Editing a minibinder against the RuvC endonuclease

An isoleucine near the C-terminus of the target sits on a helix among other greasy side chains, with charged residues on either side. The target is the crossover junction endodeoxyribonuclease RuvC from a Chloroflexota bacterium, and the binder is an 85-residue helical protein. All structures and binding outcomes here come from computational prediction and have not been measured.

Target sequence: MTRILGIDPGLNATGWGLLEIAPDGAAGLRWGTIRPPDGSLSERLNNINWRVKELIERHRPDAVAIERPFNHKNVKTAVLLGQAQAAAMIAAAAMGVTVHEYPPRQVKEAVAGLGSADKPAVKQALIARLGLAELDAPTDAADALAIAFCHHLMTPIEEKLEIL

Starting binder: DPDWAPDGPPSPRQERVKRRFARIAGPHVPPDALISVRAIIRRLGSVPEDRLRRLIELFRADAGTLQNQVILLSAELVLEEKEAQ

Co-folded model of the target and the binder:
């Protein structure tokens, strides 16, 4: 049984998805959204950090997969996304769980076959590949599950490279 | 992103992996098992040749799943192309 926690960082809404894959390929899914209460930037980042630690403690994932921010035209937005990502990364480090980062286009290529796939195409591909009739998850949670699935596909490569 | 090429048509390498896998796995290959081949080839292409050889040895010893069989075939083709250069 492989458990991967995917994180789609965002200051106002951080999506999370837990993917459990049995050796035979059967999948279990959990998901949600962290919405920090109104407050200062530091209070919101602390909430994201605390909530990710809670998820790791509760679900005991083998790895955390986080989407690497792509360069945004808006510098302020890029900084805020990086801070939200760091809050999650620090939580994983504090809990002793390895973090793997994936660029958005890598996630899309792995899940949907094309780095240019739009969000509906990625979600539909994820549904089909996990053998689901549907996935009634908000966009940020679906994105987080796609990130986790991307890491699942890369896990055999990454694990073997680590022991070399 | 300098590490990310634009999308394009399936490469000849990707098509060769798909054909070899279909021959080995037979008529019951799930159609979605091969969707990720481009991403797998891209990841393996960044692995230095000497580490790729060792990785292939590890996958040959652990090729019991369809996932690992696709990775193994992809890695062998990436290595063949690196050696031909």
């Amino acid at each position: 049984m492989t458990r991967i926690l995917g994180i789609d960082p965002g200051l106002n809404a951080t999506g999370w998805g837990l993917l459990e894959i049995a050796p035979d390929g059967a999948a279990g899914l959990r998901w949600g959204t962290i919405r920090p209460p109104d407050g200062s930037l530091s209070e919101r980042l602390n909430n994201i950090n605390w909530r990710v630690k809670e998820l790791i403690e509760r679900h005991r994932p083998d790895a955390v997969a986080i989407e690497r921010p792509f360069n945004h035209k808006n510098v302020k937005t890029a900084v805020l996304l990086g801070q939200a990502q760091a809050a999650a990364m620090i939580a994983a480090a504090a809990m002793g769980v390895t973090v793997h980062e994936y660029p958005p286009r890598q996630v899309k290529e792995a899940v949907a076959g094309l780095g240019s796939a739009d969000k509906p195409a990625v979600k539909q591909a994820l549904i089909a590949r996990l053998g689901l009739a549907e996935l009634d998850a908000p966009t940020d949670a679906a994105d987080a599950l796609a990130i986790a699935f991307c890491h699942h596909l890369m896990t055999p490569i990454e694990e073997k490279l680590e022991i070399l | 992103d300098p590490d990310w090429a634009p999308d394009g048509p399936p490469s000849p390498r990707q098509e060769r992996v798909k054909r070899r896998f279909a021959r080995i796995a037979g008529p019951h290959v799930p159609p979605d098992a091969l969707i990720s081949v481009r991403a797998i080839i891209r990841r393996l292409g960044s692995v230095p040749e000497d580490r790729l050889r060792r990785l292939i040895e590890l996958f040959r010893a652990d090729a019991g799943t369809l996932q690992n069989q696709v990775i193994l075939l992809s890695a062998e083709l990436v290595l063949e192309e690196k050696e031909a250069q």

That isoleucine is I157. The binder's second, third and fourth helices gather around it and its neighbours from H152 to L164. The second helix also crosses target E109, A110, A112 and R129, while the N-terminal loop lies beside target R105, Q106 and L114 to S116. Each mutant is made from the running best, initially the starting design, and every edit refers to the binder.

The first mutant is I40M/R43K/R54G/D62S. I40 grazes target M154 and I157, and R43 lies against both while forming a salt bridge with target E158. R54 touches target L164, and D62 pairs with target K160. Predicted affinity is far lower than that of the running best. No reliable binding arrangement emerges. Shortening one charged partner, removing another and placing glycine in a helix could each contribute.

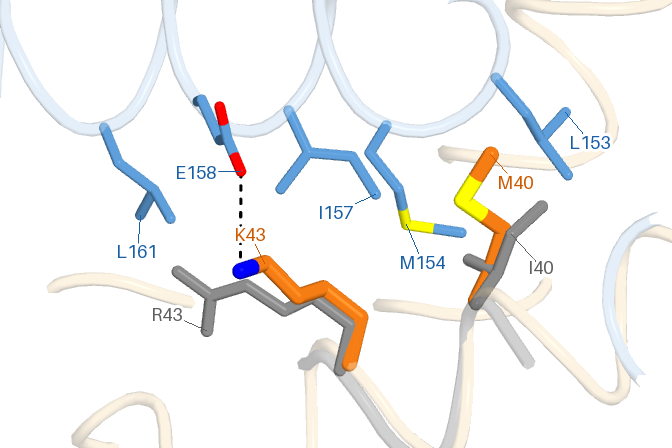
R43K and I40M near target M154, I157 and E158, with old side chains gray, new ones orange and target residues blue. Each close-up shows one of several predicted models, with close polar atoms joined by dashes; only those that persist from model to model count as bonds in the text.

In S36N/A39I/L44V/I71V, the original S36 hydrogen-bonds to target R129 and the backbone of A110, and A39 rests against target E109 and A110. L44 and I71 both touch target I157. Modelling suggests much poorer binding, and the complex cannot be placed with confidence. Isoleucine may crowd the space that alanine fits, while the two valines offer less hydrophobic surface.

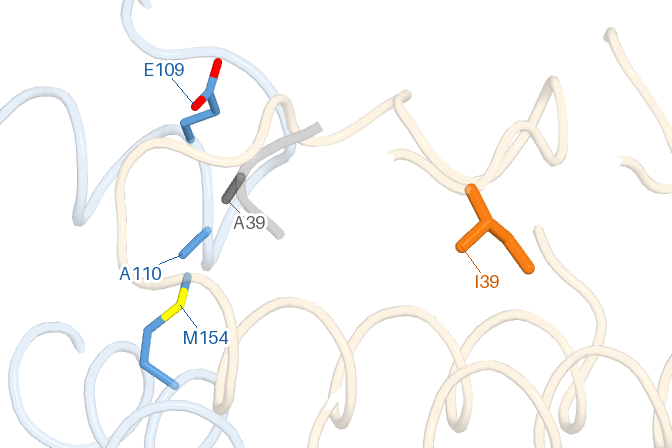
A39I near target E109 and A110, with the mutant overlaid on the earlier complex.

D7L/I40E changes D7, which hydrogen-bonds to target G115 and S116 and touches L114, although it lies near the like charge of target E109. It also changes the lightly engaged I40. Against the running best, the prediction is far worse, with no dependable docking. Leucine cannot make the aspartate's side-chain hydrogen bonds, and glutamate probably suits the oily surface of target M154 and I157 poorly.

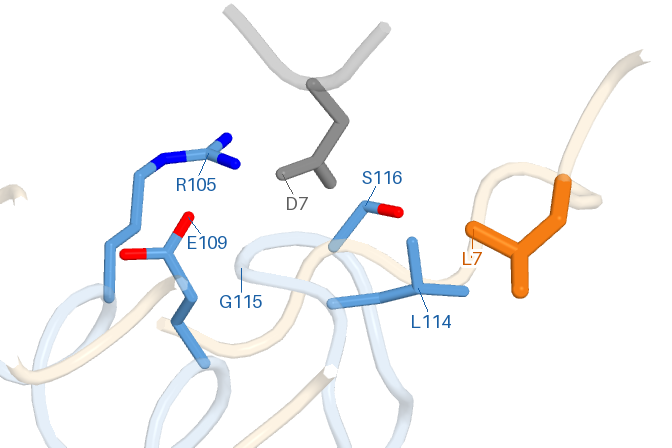
D7L near target L114, G115 and S116, with the mutant overlaid on the earlier complex.

D7W/V47G replaces the same aspartate along with V47, a loop residue touching target L161. Set against the running best, its computed binding is greatly inferior. The binder settles differently: W7 meets target A125, G47 has no lasting partner, and binder W4 leaves target R105, Q106 and E109. A bulky ring may redirect the N-terminal loop, while glycine uncovers a hydrophobic spot.

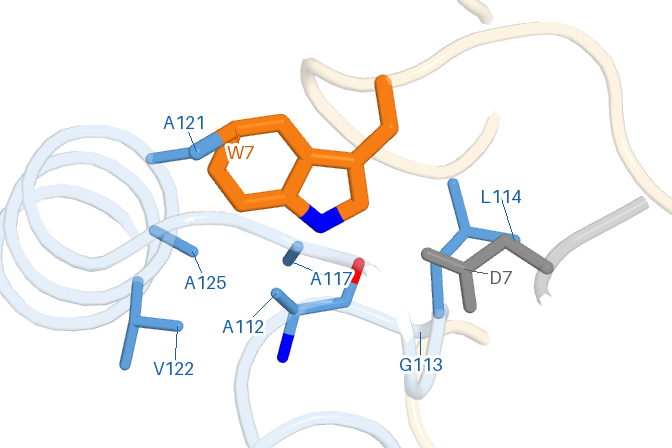
D7W near target L114, V122 and A125, with the earlier binder overlaid on the mutant complex.

R51P/I71D alters R51, which hydrogen-bonds to the backbone of target L161, and I71, which covers target P156 and I157. The expected affinity is far lower. P51 only brushes target L164, D71 touches just I157, and binder Q67 loses its bond to the backbone of target H152. Proline can distort a helix, and a carboxylate against a hydrophobic patch is likely to be costly.

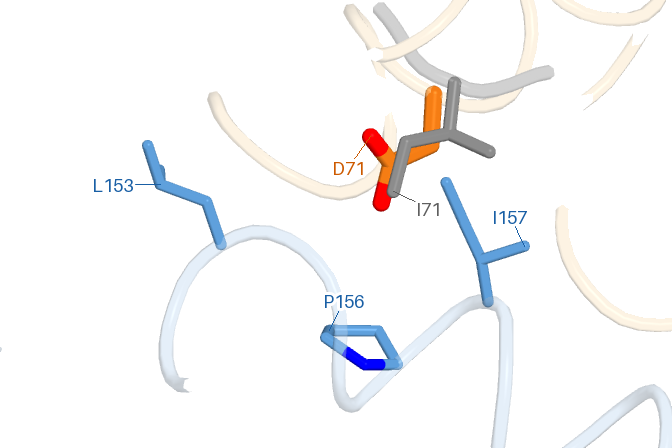
I71D near target L153, P156 and I157.

I35E/L58I involves two hydrophobic contacts, I35 with target A112 and R129, and L58 with target K160, I163 and L164. The calculation suggests poorer binding. E35 merely skims the surface and forms no salt bridge with R129. I58 misses I163, and binder D62 loses its pairing with K160. Nonpolar character at 35 and the shape of leucine at 58 may both matter.

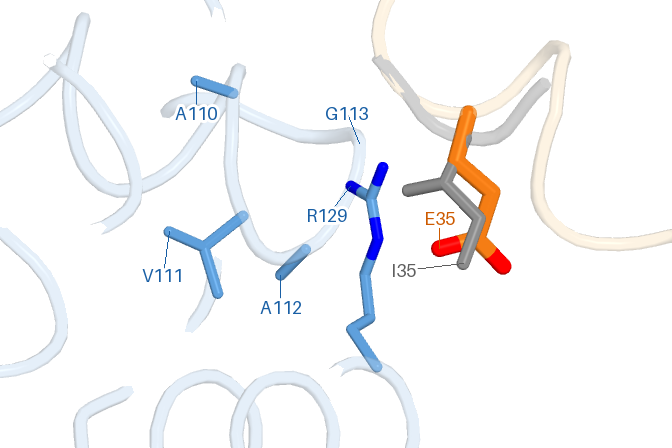
I35E near target A112, G113 and R129.

R51E/L58A revisits the bond from R51 to the target L161 backbone and the contacts of L58 with target K160, I163 and L164. The predicted result is worse than the running best. E51 makes only glancing contacts, and A58 retains K160 alone. Glutamate cannot donate a hydrogen bond as arginine does, and alanine appears too short to cover the end of the target chain.

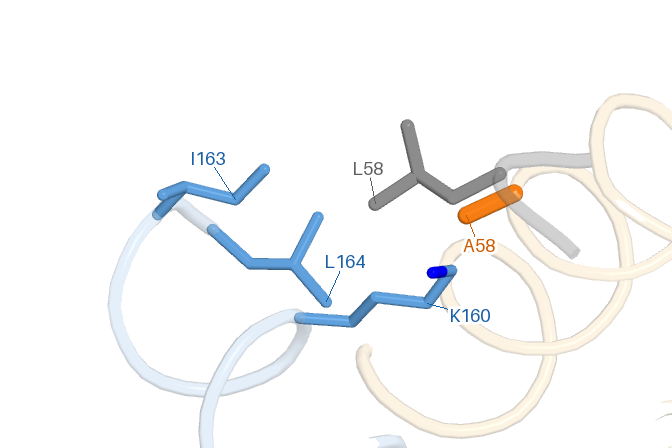
L58A near target K160, I163 and L164.

A39L/R54A enlarges the alanine facing target E109 and A110 and trims the arginine touching target L164. Its modelled binding is much weaker, and no trustworthy complex forms. Both mutants with a large residue at 39 behave this way, which hints at tight space, although both carry other edits.

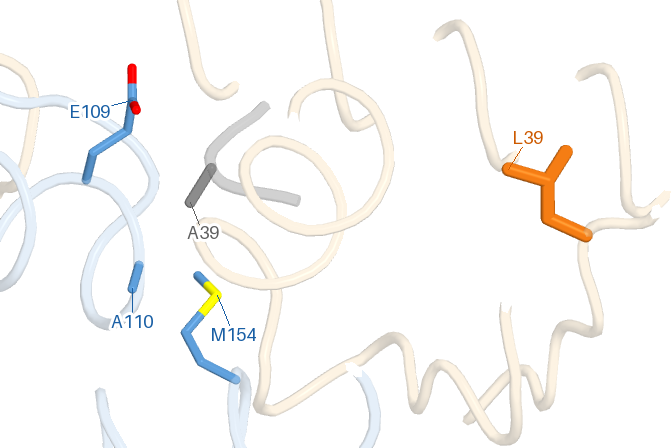
A39L near target E109 and A110, with the mutant overlaid on the earlier complex.

R43L/F59M changes the arginine paired with target E158 and the phenylalanine lying across target P156, I157 and K160. Predicted affinity falls far below the running best, and the binder's position is left uncertain. Leucine cannot form the salt bridge, and flexible methionine may substitute poorly for a flat ring.

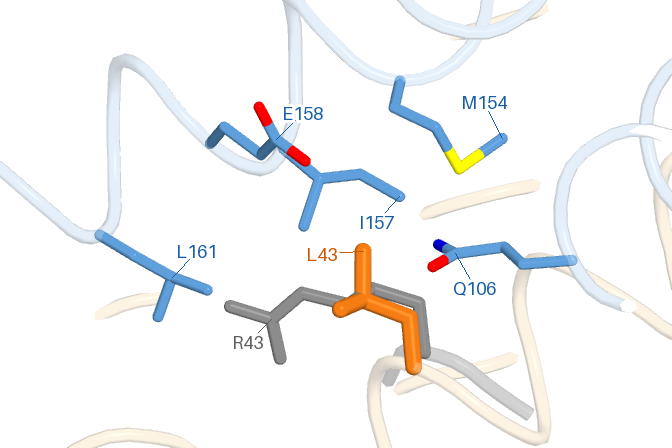
R43L near target M154, I157 and E158.

W4F/I35A shrinks W4, which lies against target R105, Q106 and E109, and I35, which meets target A112 and R129. The model suggests poorer binding. F4 makes no persistent contact, and A35 keeps only R129. Both edits reduce the surface buried, a plausible reason for the decline.

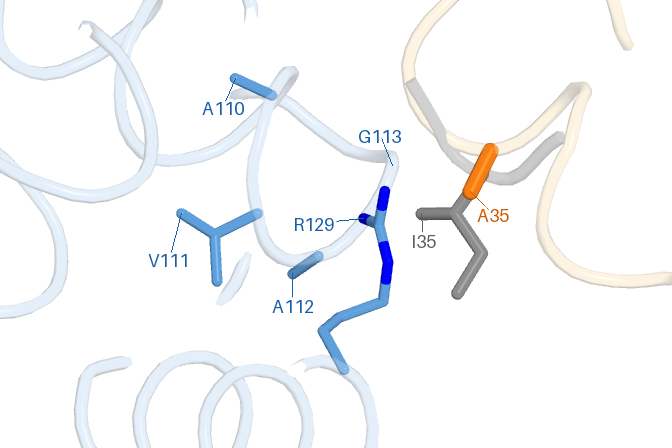
I35A near target A112 and R129.

I35A/R51Q/R54Q/Q69R trims I35 again, replaces the arginines touching target L161 and L164, and changes Q69, which has no regular target partner. The computed outcome is far worse than the running best. The binder moves, none of the edited residues holds on to the target, and binder S36 loses its bonds to target A110 and R129. Weakening both ends of the interface together may allow this drift.

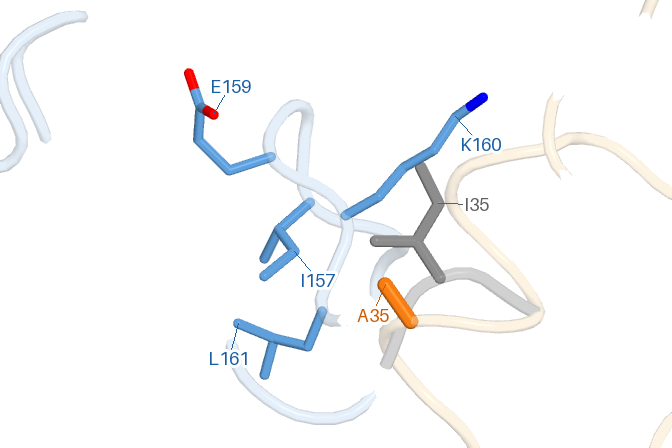
I35A near target I157, K160 and L161, with the earlier binder overlaid on the mutant complex.

P6A/I40Y changes P6, which stays clear of the target, and I40, which grazes target M154 and I157. Set against the running best, its predicted binding is superior, and both edits are carried forward. Y40 lies against target L153, M154 and I157 and hydrogen-bonds to the L153 backbone. A6 brushes target L114, while binder W4 loses its contacts. Tyrosine seems to fill space that isoleucine leaves open, though a more flexible loop may also help.

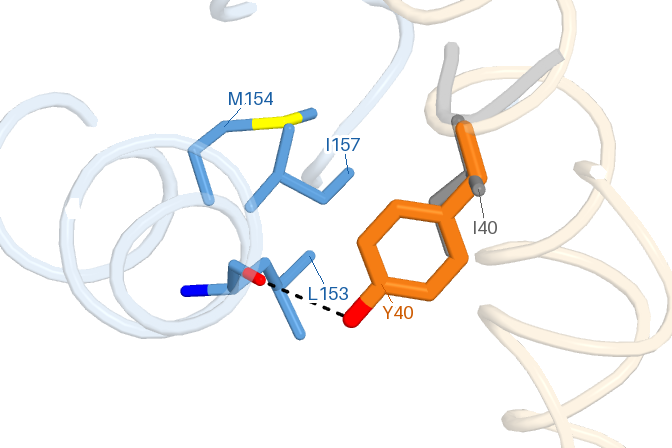
I40Y near target L153, M154 and I157.

A6D/L44M replaces A6, lightly touching target L114, and L44, resting on target I157. Expected affinity is similar, so the running best stays. D6 is out of contact, and M44 still meets I157, apparently serving as well as leucine. Binder I35, S36 and A39 gain contacts around target E109 to A112, while salt bridges from binder D32 to target R129 and binder R38 to target E109 disappear.

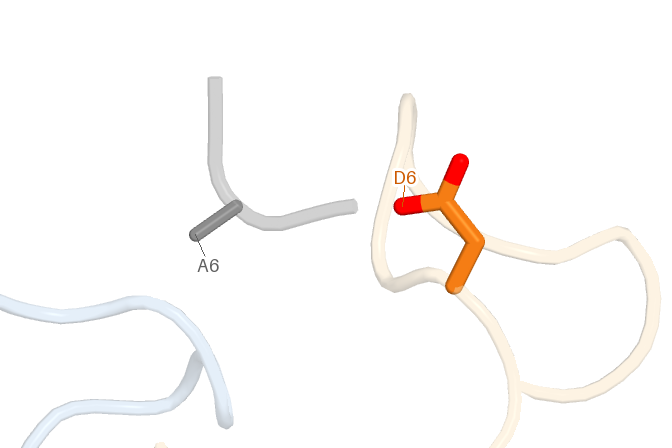
A6D with the earlier binder overlaid on the mutant complex, and no target residue close enough to draw.

D32P/R51Q edits D32, which in the running best forms a salt bridge and a backbone hydrogen bond with target R129, and R51, bonded to the target L161 backbone. Modelling suggests essentially unchanged binding, and neither edit is kept. P32 preserves the backbone bond, Q51 only skims L161 and target L164, and binder W4 regains its contacts. The lost interactions seem dispensable here, or else are offset by that gain.

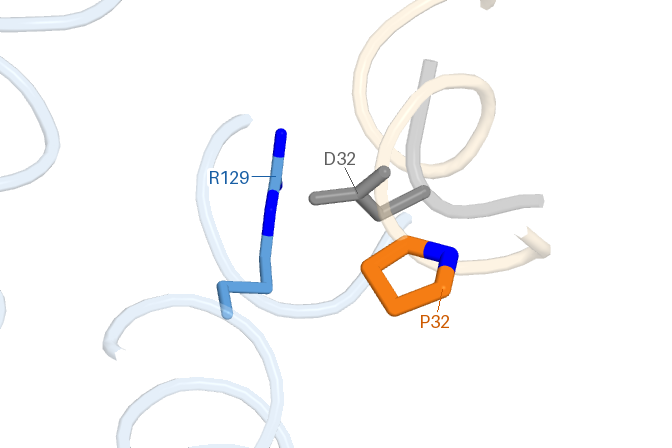
D32P beside target R129.

A6F/F59R changes A6, at the edge of target L114, and F59, spread over target P156, I157 and K160. The prediction is far worse than the running best, with no credible placement of the binder. Arginine would bring positive charge beside K160 and remove a ring from the hydrophobic patch. This agrees with the earlier F59M mutant, although the bulk of F6 may share the blame.

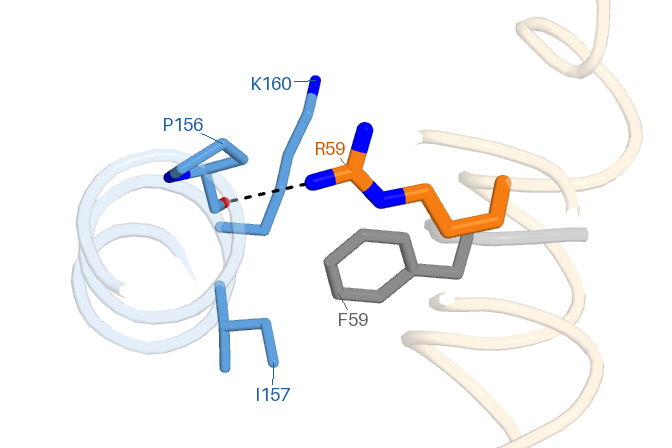
F59R near target P156, I157 and K160.

K18Y/A22L/E49P/D50E changes residues in the first and third helices, none in regular contact with the target. Its computed binding is superior, and it becomes the running best. The new residues also stay off the target. Contacts elsewhere change much as they do in A6D/L44M, which brings no predicted gain, so they do not explain the result. The binder's own fold may be steadier, since proline often suits the start of a helix.

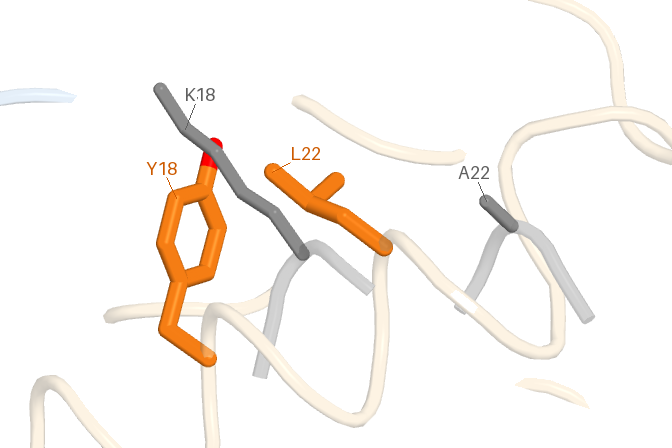
K18Y and A22L with the earlier binder overlaid on the mutant complex, and no target residue close enough to draw.

In R42Y/L55M/N68L/I71L, the original R42 forms a salt bridge with target E109, and L55 touches target K160, L161 and L164. N68 grazes target P156 and K160, and I71 covers P156 and target I157. Predicted affinity is lower, so the edits are dropped. Y42 lies against target R105 and E109, M55 trades L164 for I157, and both new leucines touch P156. Binder Y40 loses its hydrogen bond and its contact with I157. The added nonpolar contact apparently fails to repay these losses and the missing salt bridge.

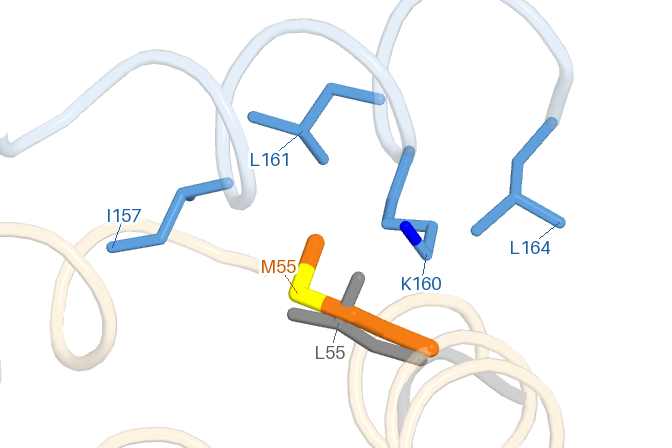
L55M near target I157, K160, L161 and L164.

A6V/Q14R changes A6, which now lies lightly against target P103 and Q106, and Q14, which is away from the interface. The calculation suggests better binding, and both edits are kept. V6 and binder D7 rest on P103, binder R38 bonds to the target G113 backbone, and binder R42 reaches Q106. R14 stays out of contact, and binder Y40 loses its bond to target L153. A compact hydrophobic residue may seat the loop better, though the two edits are not tested separately.

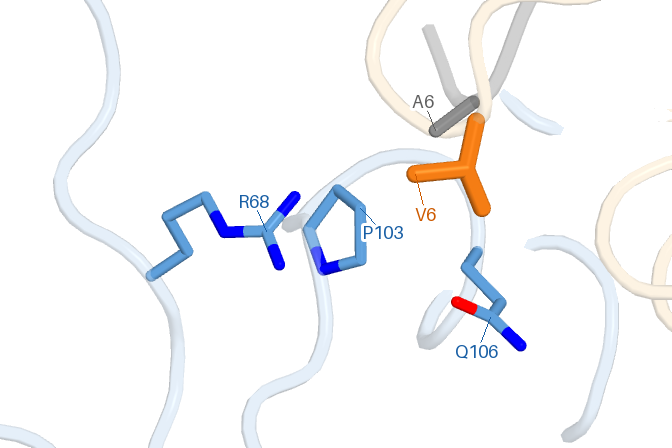
A6V near target R68, P103 and Q106.

This mutant is the best design overall. It differs from the start by P6V/Q14R/K18Y/A22L/I40Y/E49P/D50E, and its predicted binding is far better, with a confidently modelled interface.

Final binder: DPDWAVDGPPSPRRERVYRRFLRIAGPHVPPDALISVRAYIRRLGSVPPERLRRLIELFRADAGTLQNQVILLSAELVLEEKEAQ

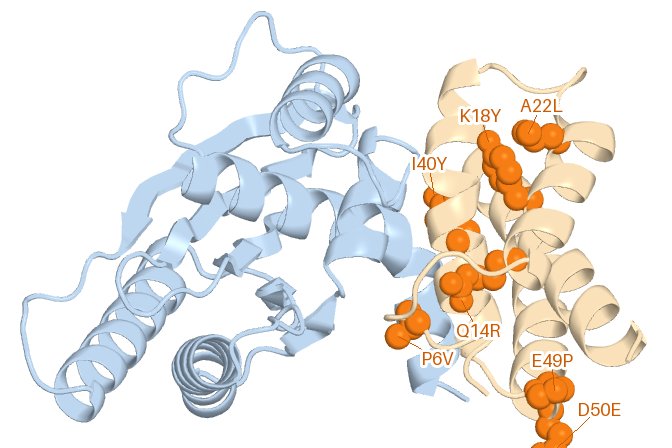
The final complex, with the target pale blue, the binder pale orange and side chains that differ from the start as orange spheres.

The predictions favor a binder that covers target P156, I157, L161, I163 and L164 with well-fitted hydrophobic side chains: F59, I71, L55, L58, V47, and leucine or methionine at 44. Tyrosine at 40 extends that cover to target M154, and its hydrogen bond appears optional. Around the patch they favor complementary charges, with binder R42, R43 and D62 facing target E109, E158 and K160. Near target A110, A112 and R129, they favor nonpolar I35, hydrogen-bonding S36 and small A39. Valine at 6 suits target P103, while binder W4, the salt bridge from D32 and the hydrogen bond from R51 look less essential.

Because every mutant combines edits, these assignments remain inferences. The predictions argue against charge at binder positions 35, 40, 59 and 71, bulk at 39, large nonpolar residues at 7, trimming the side chains at 35, 47 and 58, and giving up the salt bridges at 42, 43 and 62.